# Mutating a nanobody against ureidoglycolate lyase

The starting design was a 116-residue nanobody modelled against ureidoglycolate lyase from Gammaproteobacteria.

Target: MEGENGAVGLSIFHNLLPTLMPFKIEMLERHPLGSQSFVPLARQKILIVVALPLDQQHPHEQQISAFISNGQQSIIYHQGVWHHPLITLEANSDFLVIDRIGEGQNCDIYMLSQPVLVVEPCV

Starting nanobody: EVQLVESGGGQVETGGSLRLSCQASGSISNFYLMAWFRQRPGKEREFVATIRSYGDYTTYGSSVKGRFTISRDNAKSTVYLQMNSLKPEDTAVYYCYALRNSYSSWGQGTQVTVSS

Predicted structure:
Amino acid sequence: MEGENGAVGLSIFHNLLPTLMPFKIEMLERHPLGSQSFVPLARQKILIVVALPLDQQHPHEQQISAFISNGQQSIIYHQGVWHHPLITLEANSDFLVIDRIGEGQNCDIYMLSQPVLVVEPCV
Amino acid sequence: EVQLVESGGGQVETGGSLRLSCQASGSISNFYLMAWFRQRPGKEREFVATIRSYGDYTTYGSSVKGRFTISRDNAKSTVYLQMNSLKPEDTAVYYCYALRNSYSSWGQGTQVTVSS
Repeated sequence: MEGENGAVGLSIFHNLLPTLMPFKIEMLERHPLGSQSFVPLARQKILIVVALPLDQQHPHEQQISAFISNGQQSIIYHQGVWHHPLITLEANSDFLVIDRIGEGQNCDIYMLSQPVLVVEPCV
Repeated sequence: EVQLVESGGGQVETGGSLRLSCQASGSISNFYLMAWFRQRPGKEREFVATIRSYGDYTTYGSSVKGRFTISRDNAKSTVYLQMNSLKPEDTAVYYCYALRNSYSSWGQGTQVTVSS
């Protein structure tokens, strides 16, 4: 964890409505000051969308990948990894979120130049 | 579908203040984040501020940090942008943005004009 007063934060995040495949995303985020973990509380599946970097400030919009968890795994985004915020495929999904709290700019938002279609990933 | 309605725009003198509001058609407690973007004349839309639904974390664009404050009131399903020490370069259409799961929603925008 980086930054003068960074500490571990614990939060509960609840998604009411599922995402139906296929769908479009319009943005990515990253957390430059710490990692972020999501732990499903009832074995909910997560759609994971990540992008490789283009440079130190931008994601590579042609290098976006999507994966589906099996609901028995937690996920960790390493510090500075471009990703889409949590996407759930099941209604009423609850997650424990573990990330940095503290001062500093810890959420970079990048709007994609055009929406990107996410289709069901191959297993 | 979530509808977002901005209000509070208008004309103000340099150094003045305005408070923008963005009211959502439903509960915002489940949104991953809400944010403000702006489009200055002749420019592309740019990030202004964001607030997450959990942990109440905020992040600001470098040009507005220290002058603008984003906040929310879940009971009113409303996100605010308090804009202080306004400058002519803050003149723009300000848009509310919300992200719920994979779904992005945009408001229609509200004009802010900062006169010299």

With both chains numbered sequentially, CDR1 lay against target Phe13, Leu16, Glu29 and Pro85, while CDR2 ran from target Ser11 to Asp99 and Ile109. CDR3 covered target Thr19, Phe23 and His84 through Thr88, and the framework leaned on target Ile109 and Met111.

All structures and binding effects here were computed, not measured. Each step mutated the parent, the best nanobody up to that point.

## Step 1: F31L

Phe31 in CDR1 only grazed target Phe13. Leucine was predicted to be neutral and was not kept. It stayed just as peripheral, suggesting that the ring contributed little.

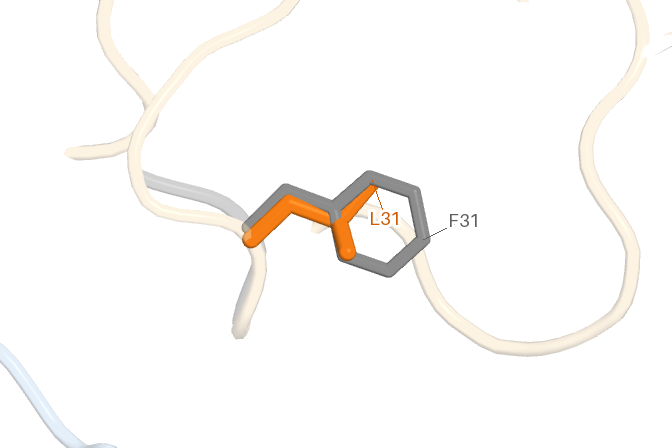
F31L, with no target residue near enough to draw; close-ups show old side chains in gray, new ones in orange and target residues in blue. Each close-up shows one of several predicted models, with close polar atoms joined by dashes; the text follows the consensus of the predictions, so the two can differ.

## Step 2: L33M

Leu33 in CDR1 brushed target Met27, Glu29 and Ile109. Methionine left predicted binding about the same, so the parent stood. It settled against target Ile109, but the binder's Leu99 lost target Met27, perhaps an even trade.

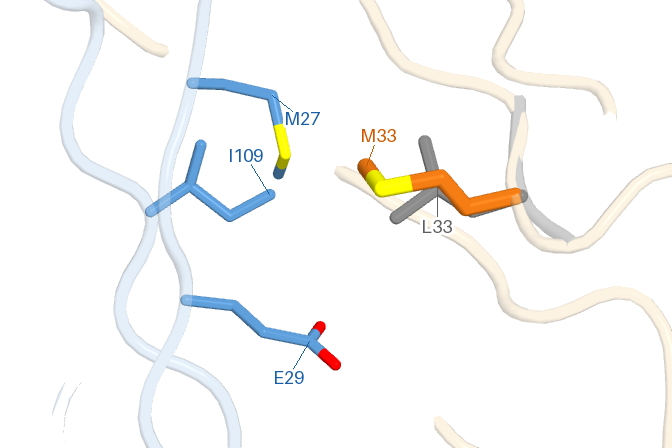
L33M with target Met27, Glu29 and Ile109.

## Step 3: N30Q+Y32K+L99R+S104T

In CDR1, Asn30 touched target Leu16, and Tyr32 lay against target Phe13, Pro85 and Glu29, hydrogen-bonding to the last. In CDR3, Leu99 contacted target Met27, His84 and Pro85, while Ser104 skimmed target Glu26.

The combination was predicted to impair binding severely and was dropped. It could not be placed reliably on the target. Putting two positive charges into largely nonpolar contacts was a plausible cause, though no mutation was isolated.

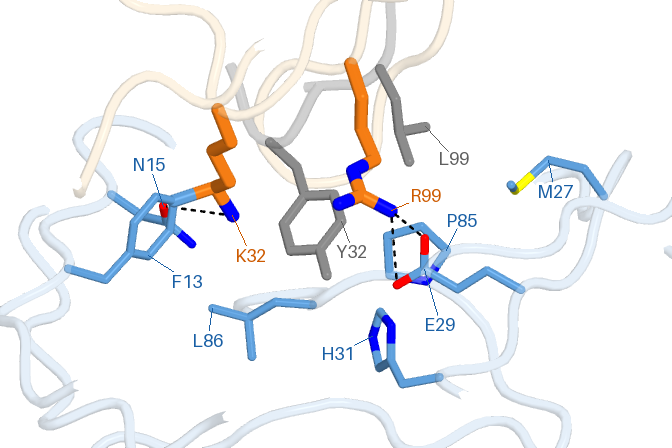
Y32K and L99R with target Phe13, Met27, Glu29 and Pro85.

## Step 4: Y32I+L33M+R52K+S102A

Tyr32 and Leu33 sat as described above. Arg52 in CDR2 formed a salt bridge with target Asp99, and Ser102 in CDR3 hydrogen-bonded to target Thr19 while touching Phe23 and Ile87.

This variant outperformed the parent in silico and replaced it. Ile32 nestled against target Phe13, Pro85 and Leu86, leaving target Glu29 to pair with Lys52. Met33 reached target Ile109, and Ala102 kept serine's neighbours, bonding to Thr19 through its backbone. Better matching of nonpolar and charged partners may have helped, but credit could not be divided.

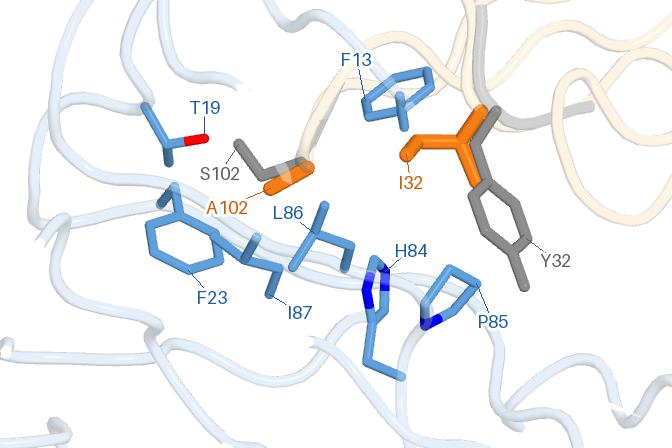
S102A and Y32I with target Phe13, Thr19, Phe23, Pro85, Leu86 and Ile87.

## Step 5: R100S

Arg100 in CDR3 rested against target Leu17. Serine made a poorer predicted binder and was discarded. It hardly reached Leu17, and the binder's Ala102 lost its contacts with target Thr19. A longer side chain probably helped seat the loop.

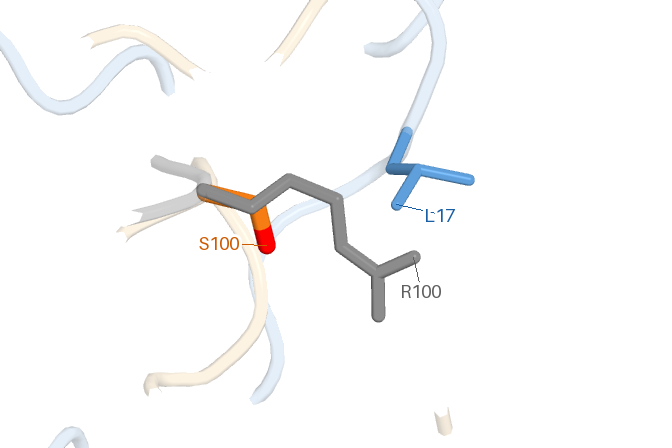
R100S with target Leu17.

## Step 6: T59N

Thr59 in CDR2 touched target Cys107 and hydrogen-bonded to its backbone. Asparagine was predicted to be harmless, and the parent stayed. It preserved both contacts and added a bond to target Asn106's backbone, without evident benefit.

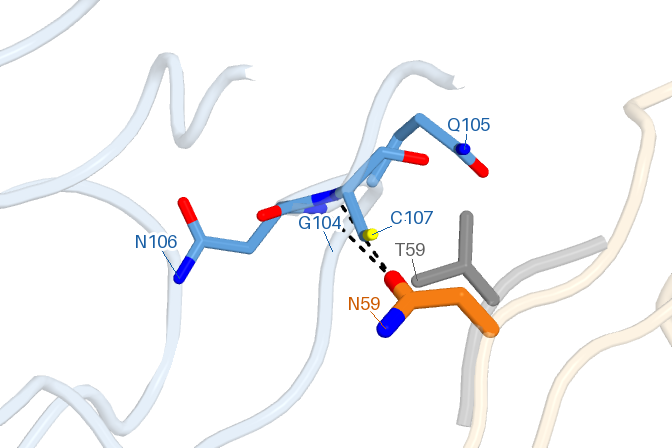
T59N with target Gln105, Asn106 and Cys107.

## Step 7: L99G

The binder's Leu99 sat against target His84 and Pro85. Glycine was predicted to be strongly deleterious and was rejected. It made no lasting contact, and the binder's Asn30 and Thr59 lost hydrogen bonds too. Removing leucine likely left a gap and loosened CDR3.

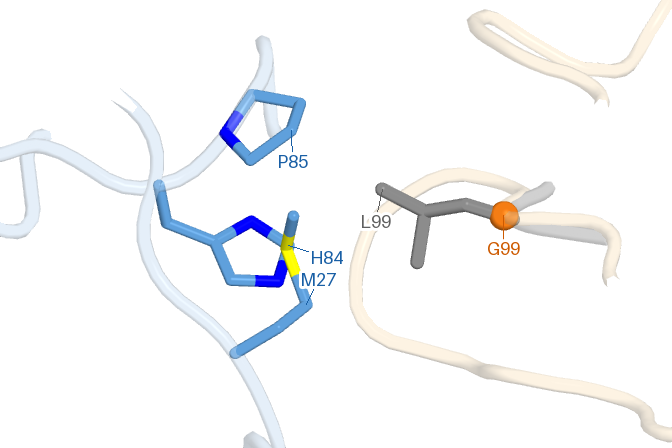
L99G with target Met27, His84 and Pro85.

## Step 8: Y57S+R100Q

Tyr57 in CDR2 touched and hydrogen-bonded to target His31, while the binder's Arg100 lay on target Leu17. The pair was predicted to improve binding and became the parent.

Gln100 retained the Leu17 contact, suggesting that length mattered more than charge. Ser57 had no persistent partner, and two hydrogen bonds disappeared elsewhere. The contacts did not explain the gain or show which mutation supplied it.

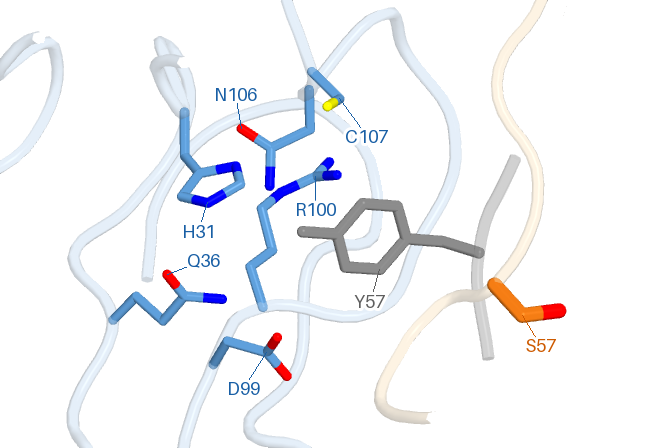
Y57S with target His31, Gln36, Asp99 and Cys107.

## Step 9: N30M+K52R+D56T+S104L

Asn30 hydrogen-bonded to target His14's backbone and touched Leu16, and Lys52 paired with target Glu29. Asp56 in CDR2 contacted target Ile101, and Ser104 contacted target Glu26.

Together, the mutations underperformed badly in silico and were abandoned. Arg52 kept the salt bridge, but Met30 and Thr56 largely disengaged. Leu104 put a greasy group beside target Glu26, which lost its hydrogen bond to the binder's Trp106. Any of these could have contributed.

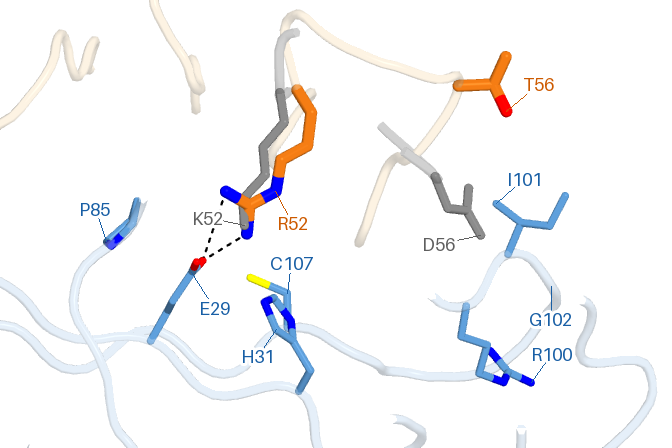
K52R and D56T with target Glu29, His31 and Ile101.

## Step 10: I32F

Ile32 fitted against target Phe13, Pro85 and Leu86. Phenylalanine was predicted to be harmful, so isoleucine stayed. The ring reached target Phe38 but lost Leu86, while the binder's Ser53 and Tyr54 lost target Phe13 and Phe38, respectively. Its bulk may have crowded CDR2.

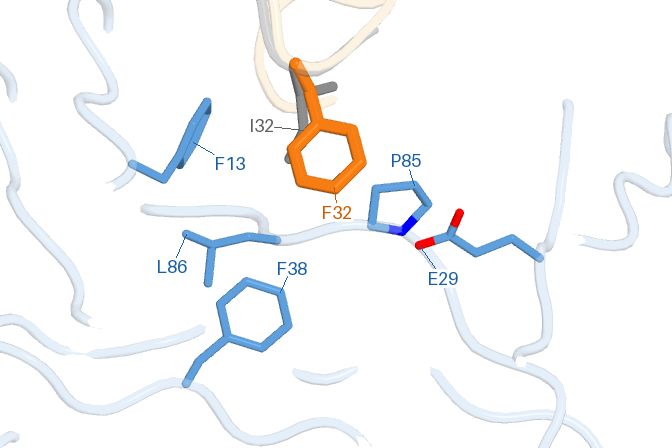
I32F with target Phe13, Phe38, Pro85 and Leu86.

## Step 11: G55N

Gly55 in CDR2 hydrogen-bonded through its backbone to target Ser11. Asparagine gave a better predicted binder and was carried forward. Its side chain bonded to target Asp99, while the binder's Tyr54 took over the backbone bond to Ser11. The amide probably helped by satisfying a carboxylate that the binder's Arg52 had originally served.

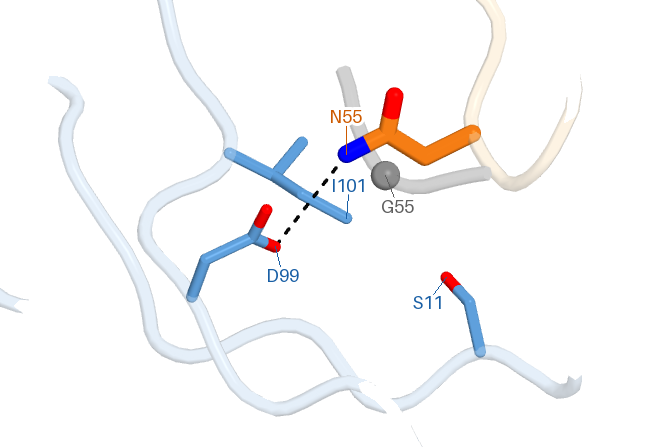
G55N with target Ser11, Asp99 and Ile101.

## Step 12: A102T

Ala102 touched target Thr19, Phe23 and Ile87, with a backbone bond to Thr19. Threonine was predicted to be neutral and was not adopted. It kept all three neighbours and a bond to Thr19, suggesting room for a slightly larger group.

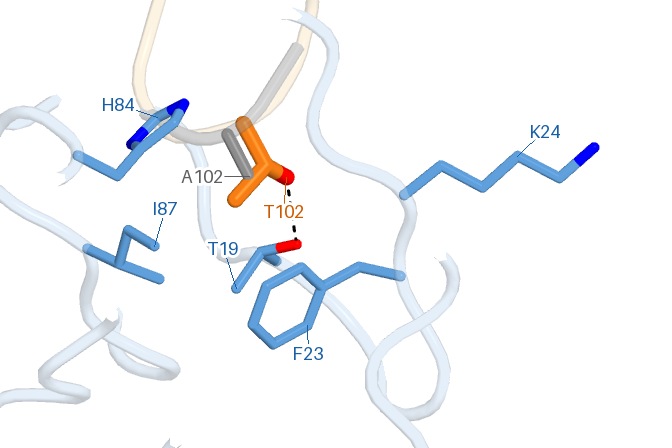
A102T with target Thr19, Phe23 and Ile87.

## Step 13: T59H

Thr59 contacted target Gln105 and Cys107, bonding to the latter's backbone. Histidine performed about as well in silico, leaving the parent in place. It touched target Asn106 and Cys107 without that hydrogen bond, which therefore seemed dispensable.

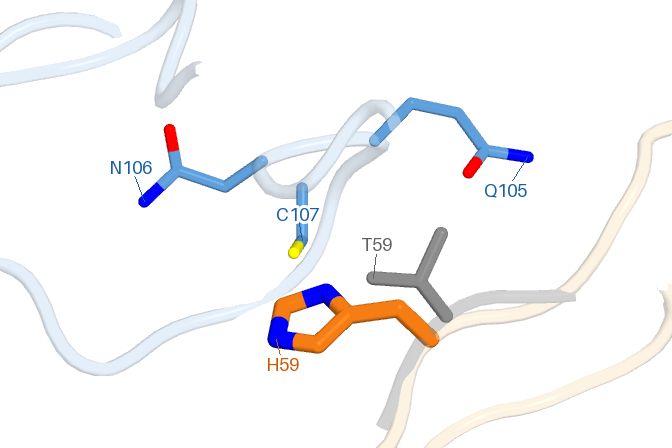
T59H with target Gln105, Asn106 and Cys107.

## Step 14: I32D+T59Y

Ile32 now touched target Phe13, Phe38, Pro85 and Leu86, and Thr59 sat as before. The double mutation was predicted to impair binding and was set aside.

Asp32 retained only target Phe13, while Tyr59 contacted the same residues as histidine had. A carboxylate in a hydrophobic patch was the likelier cause, although neither mutation was tested alone.

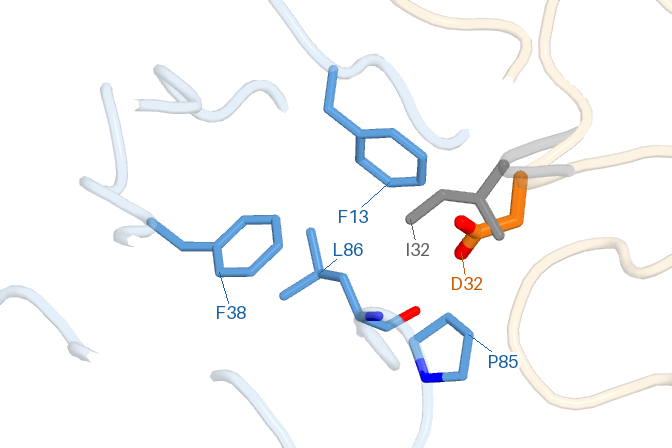
I32D with target Phe13, Phe38, Pro85 and Leu86.

## Step 15: A102G

Ala102 still lay among target Thr19, Phe23 and Ile87. With glycine, the design underperformed in silico, so alanine remained. Only glancing contacts survived there, and the binder's Gln100 lost target Leu17. The methyl group likely filled space and steadied the loop.

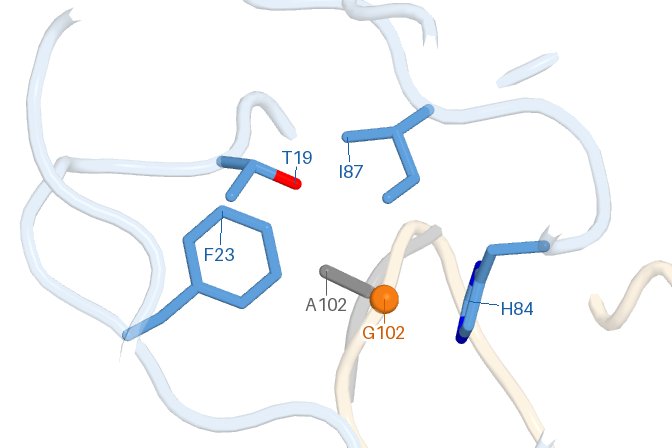
A102G with target Thr19, Phe23, His84 and Ile87.

## Step 16: I32Y+N55R+N101G+Y103A

Ile32 occupied its hydrophobic patch, and Asn55 bonded to target Asp99. In CDR3, Asn101 hydrogen-bonded to target Asn15, Thr19 and the backbones of Leu17 and Thr88. Tyr103 touched target Thr19 and bonded to Leu20's backbone.

The set was predicted to be deleterious and was not kept. Tyr32 regained target Glu29 but gave up Phe38 and Leu86, and Arg55 formed a salt bridge with target Asp99. Gly101 and Ala103 lost their predecessors' hydrogen bonds, which may have outweighed that bridge, though the effects could not be separated.

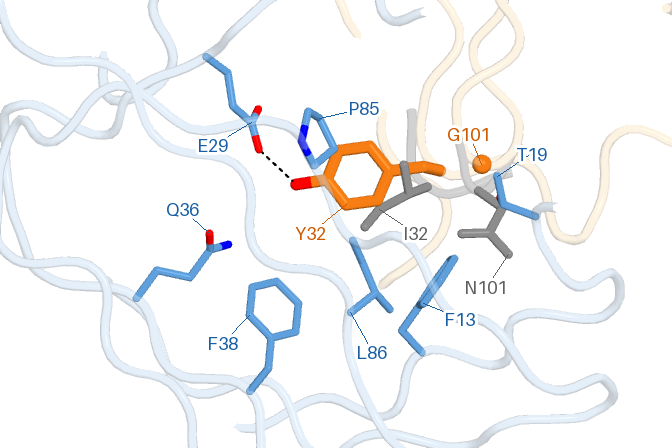
I32Y and N101G with target Phe13, Thr19, Glu29, Pro85 and Leu86.

## The overall best design

The best design came from step 11 and carried Y32I+L33M+R52K+G55N+Y57S+R100Q+S102A. It was a far better predicted binder than the start, with a confidently modelled interface.

Final nanobody: EVQLVESGGGQVETGGSLRLSCQASGSISNFIMMAWFRQRPGKEREFVATIKSYNDSTTYGSSVKGRFTISRDNAKSTVYLQMNSLKPEDTAVYYCYALQNAYSSWGQGTQVTVSS

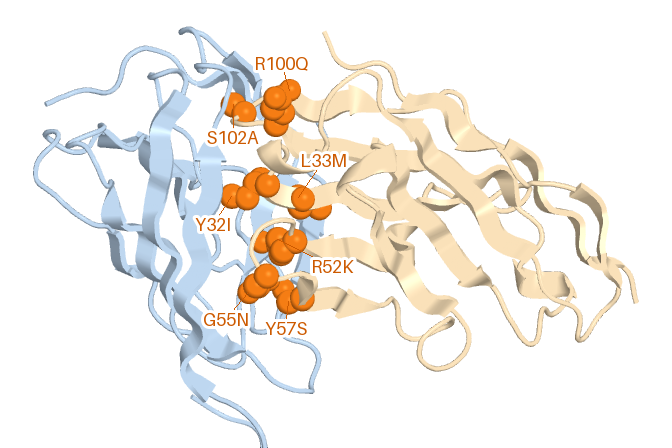
The whole final complex, with the target pale blue, the binder pale orange and side chains that differ from the start as orange spheres.

## What this target wants from a binder

The predictions favored well-fitted nonpolar side chains at three binder positions: isoleucine at 32 against target Phe13, Phe38, Pro85 and Leu86; leucine at 99 against target His84 and Pro85; and a small residue such as alanine or threonine at 102 against target Phe23 and Ile87. Position 100 appeared to need enough length to reach target Leu17.

Among polar contacts, they favored Asn55 facing target Asp99. The best design also paired Lys52 with target Glu29, kept the hydrogen bonds of Asn30, Tyr54, Asn101 and Tyr103, and retained framework contacts with target Ile109 and Met111, though none of these was tested alone. Binder positions 31, 33 and 59 tolerated the single substitutions tried.

The predictions argued against glycine at 99 or 102, serine at 100 and phenylalanine at 32. Less certainly, they disfavored charge at 32 or 99 and stripping the side chains from 101 and 103.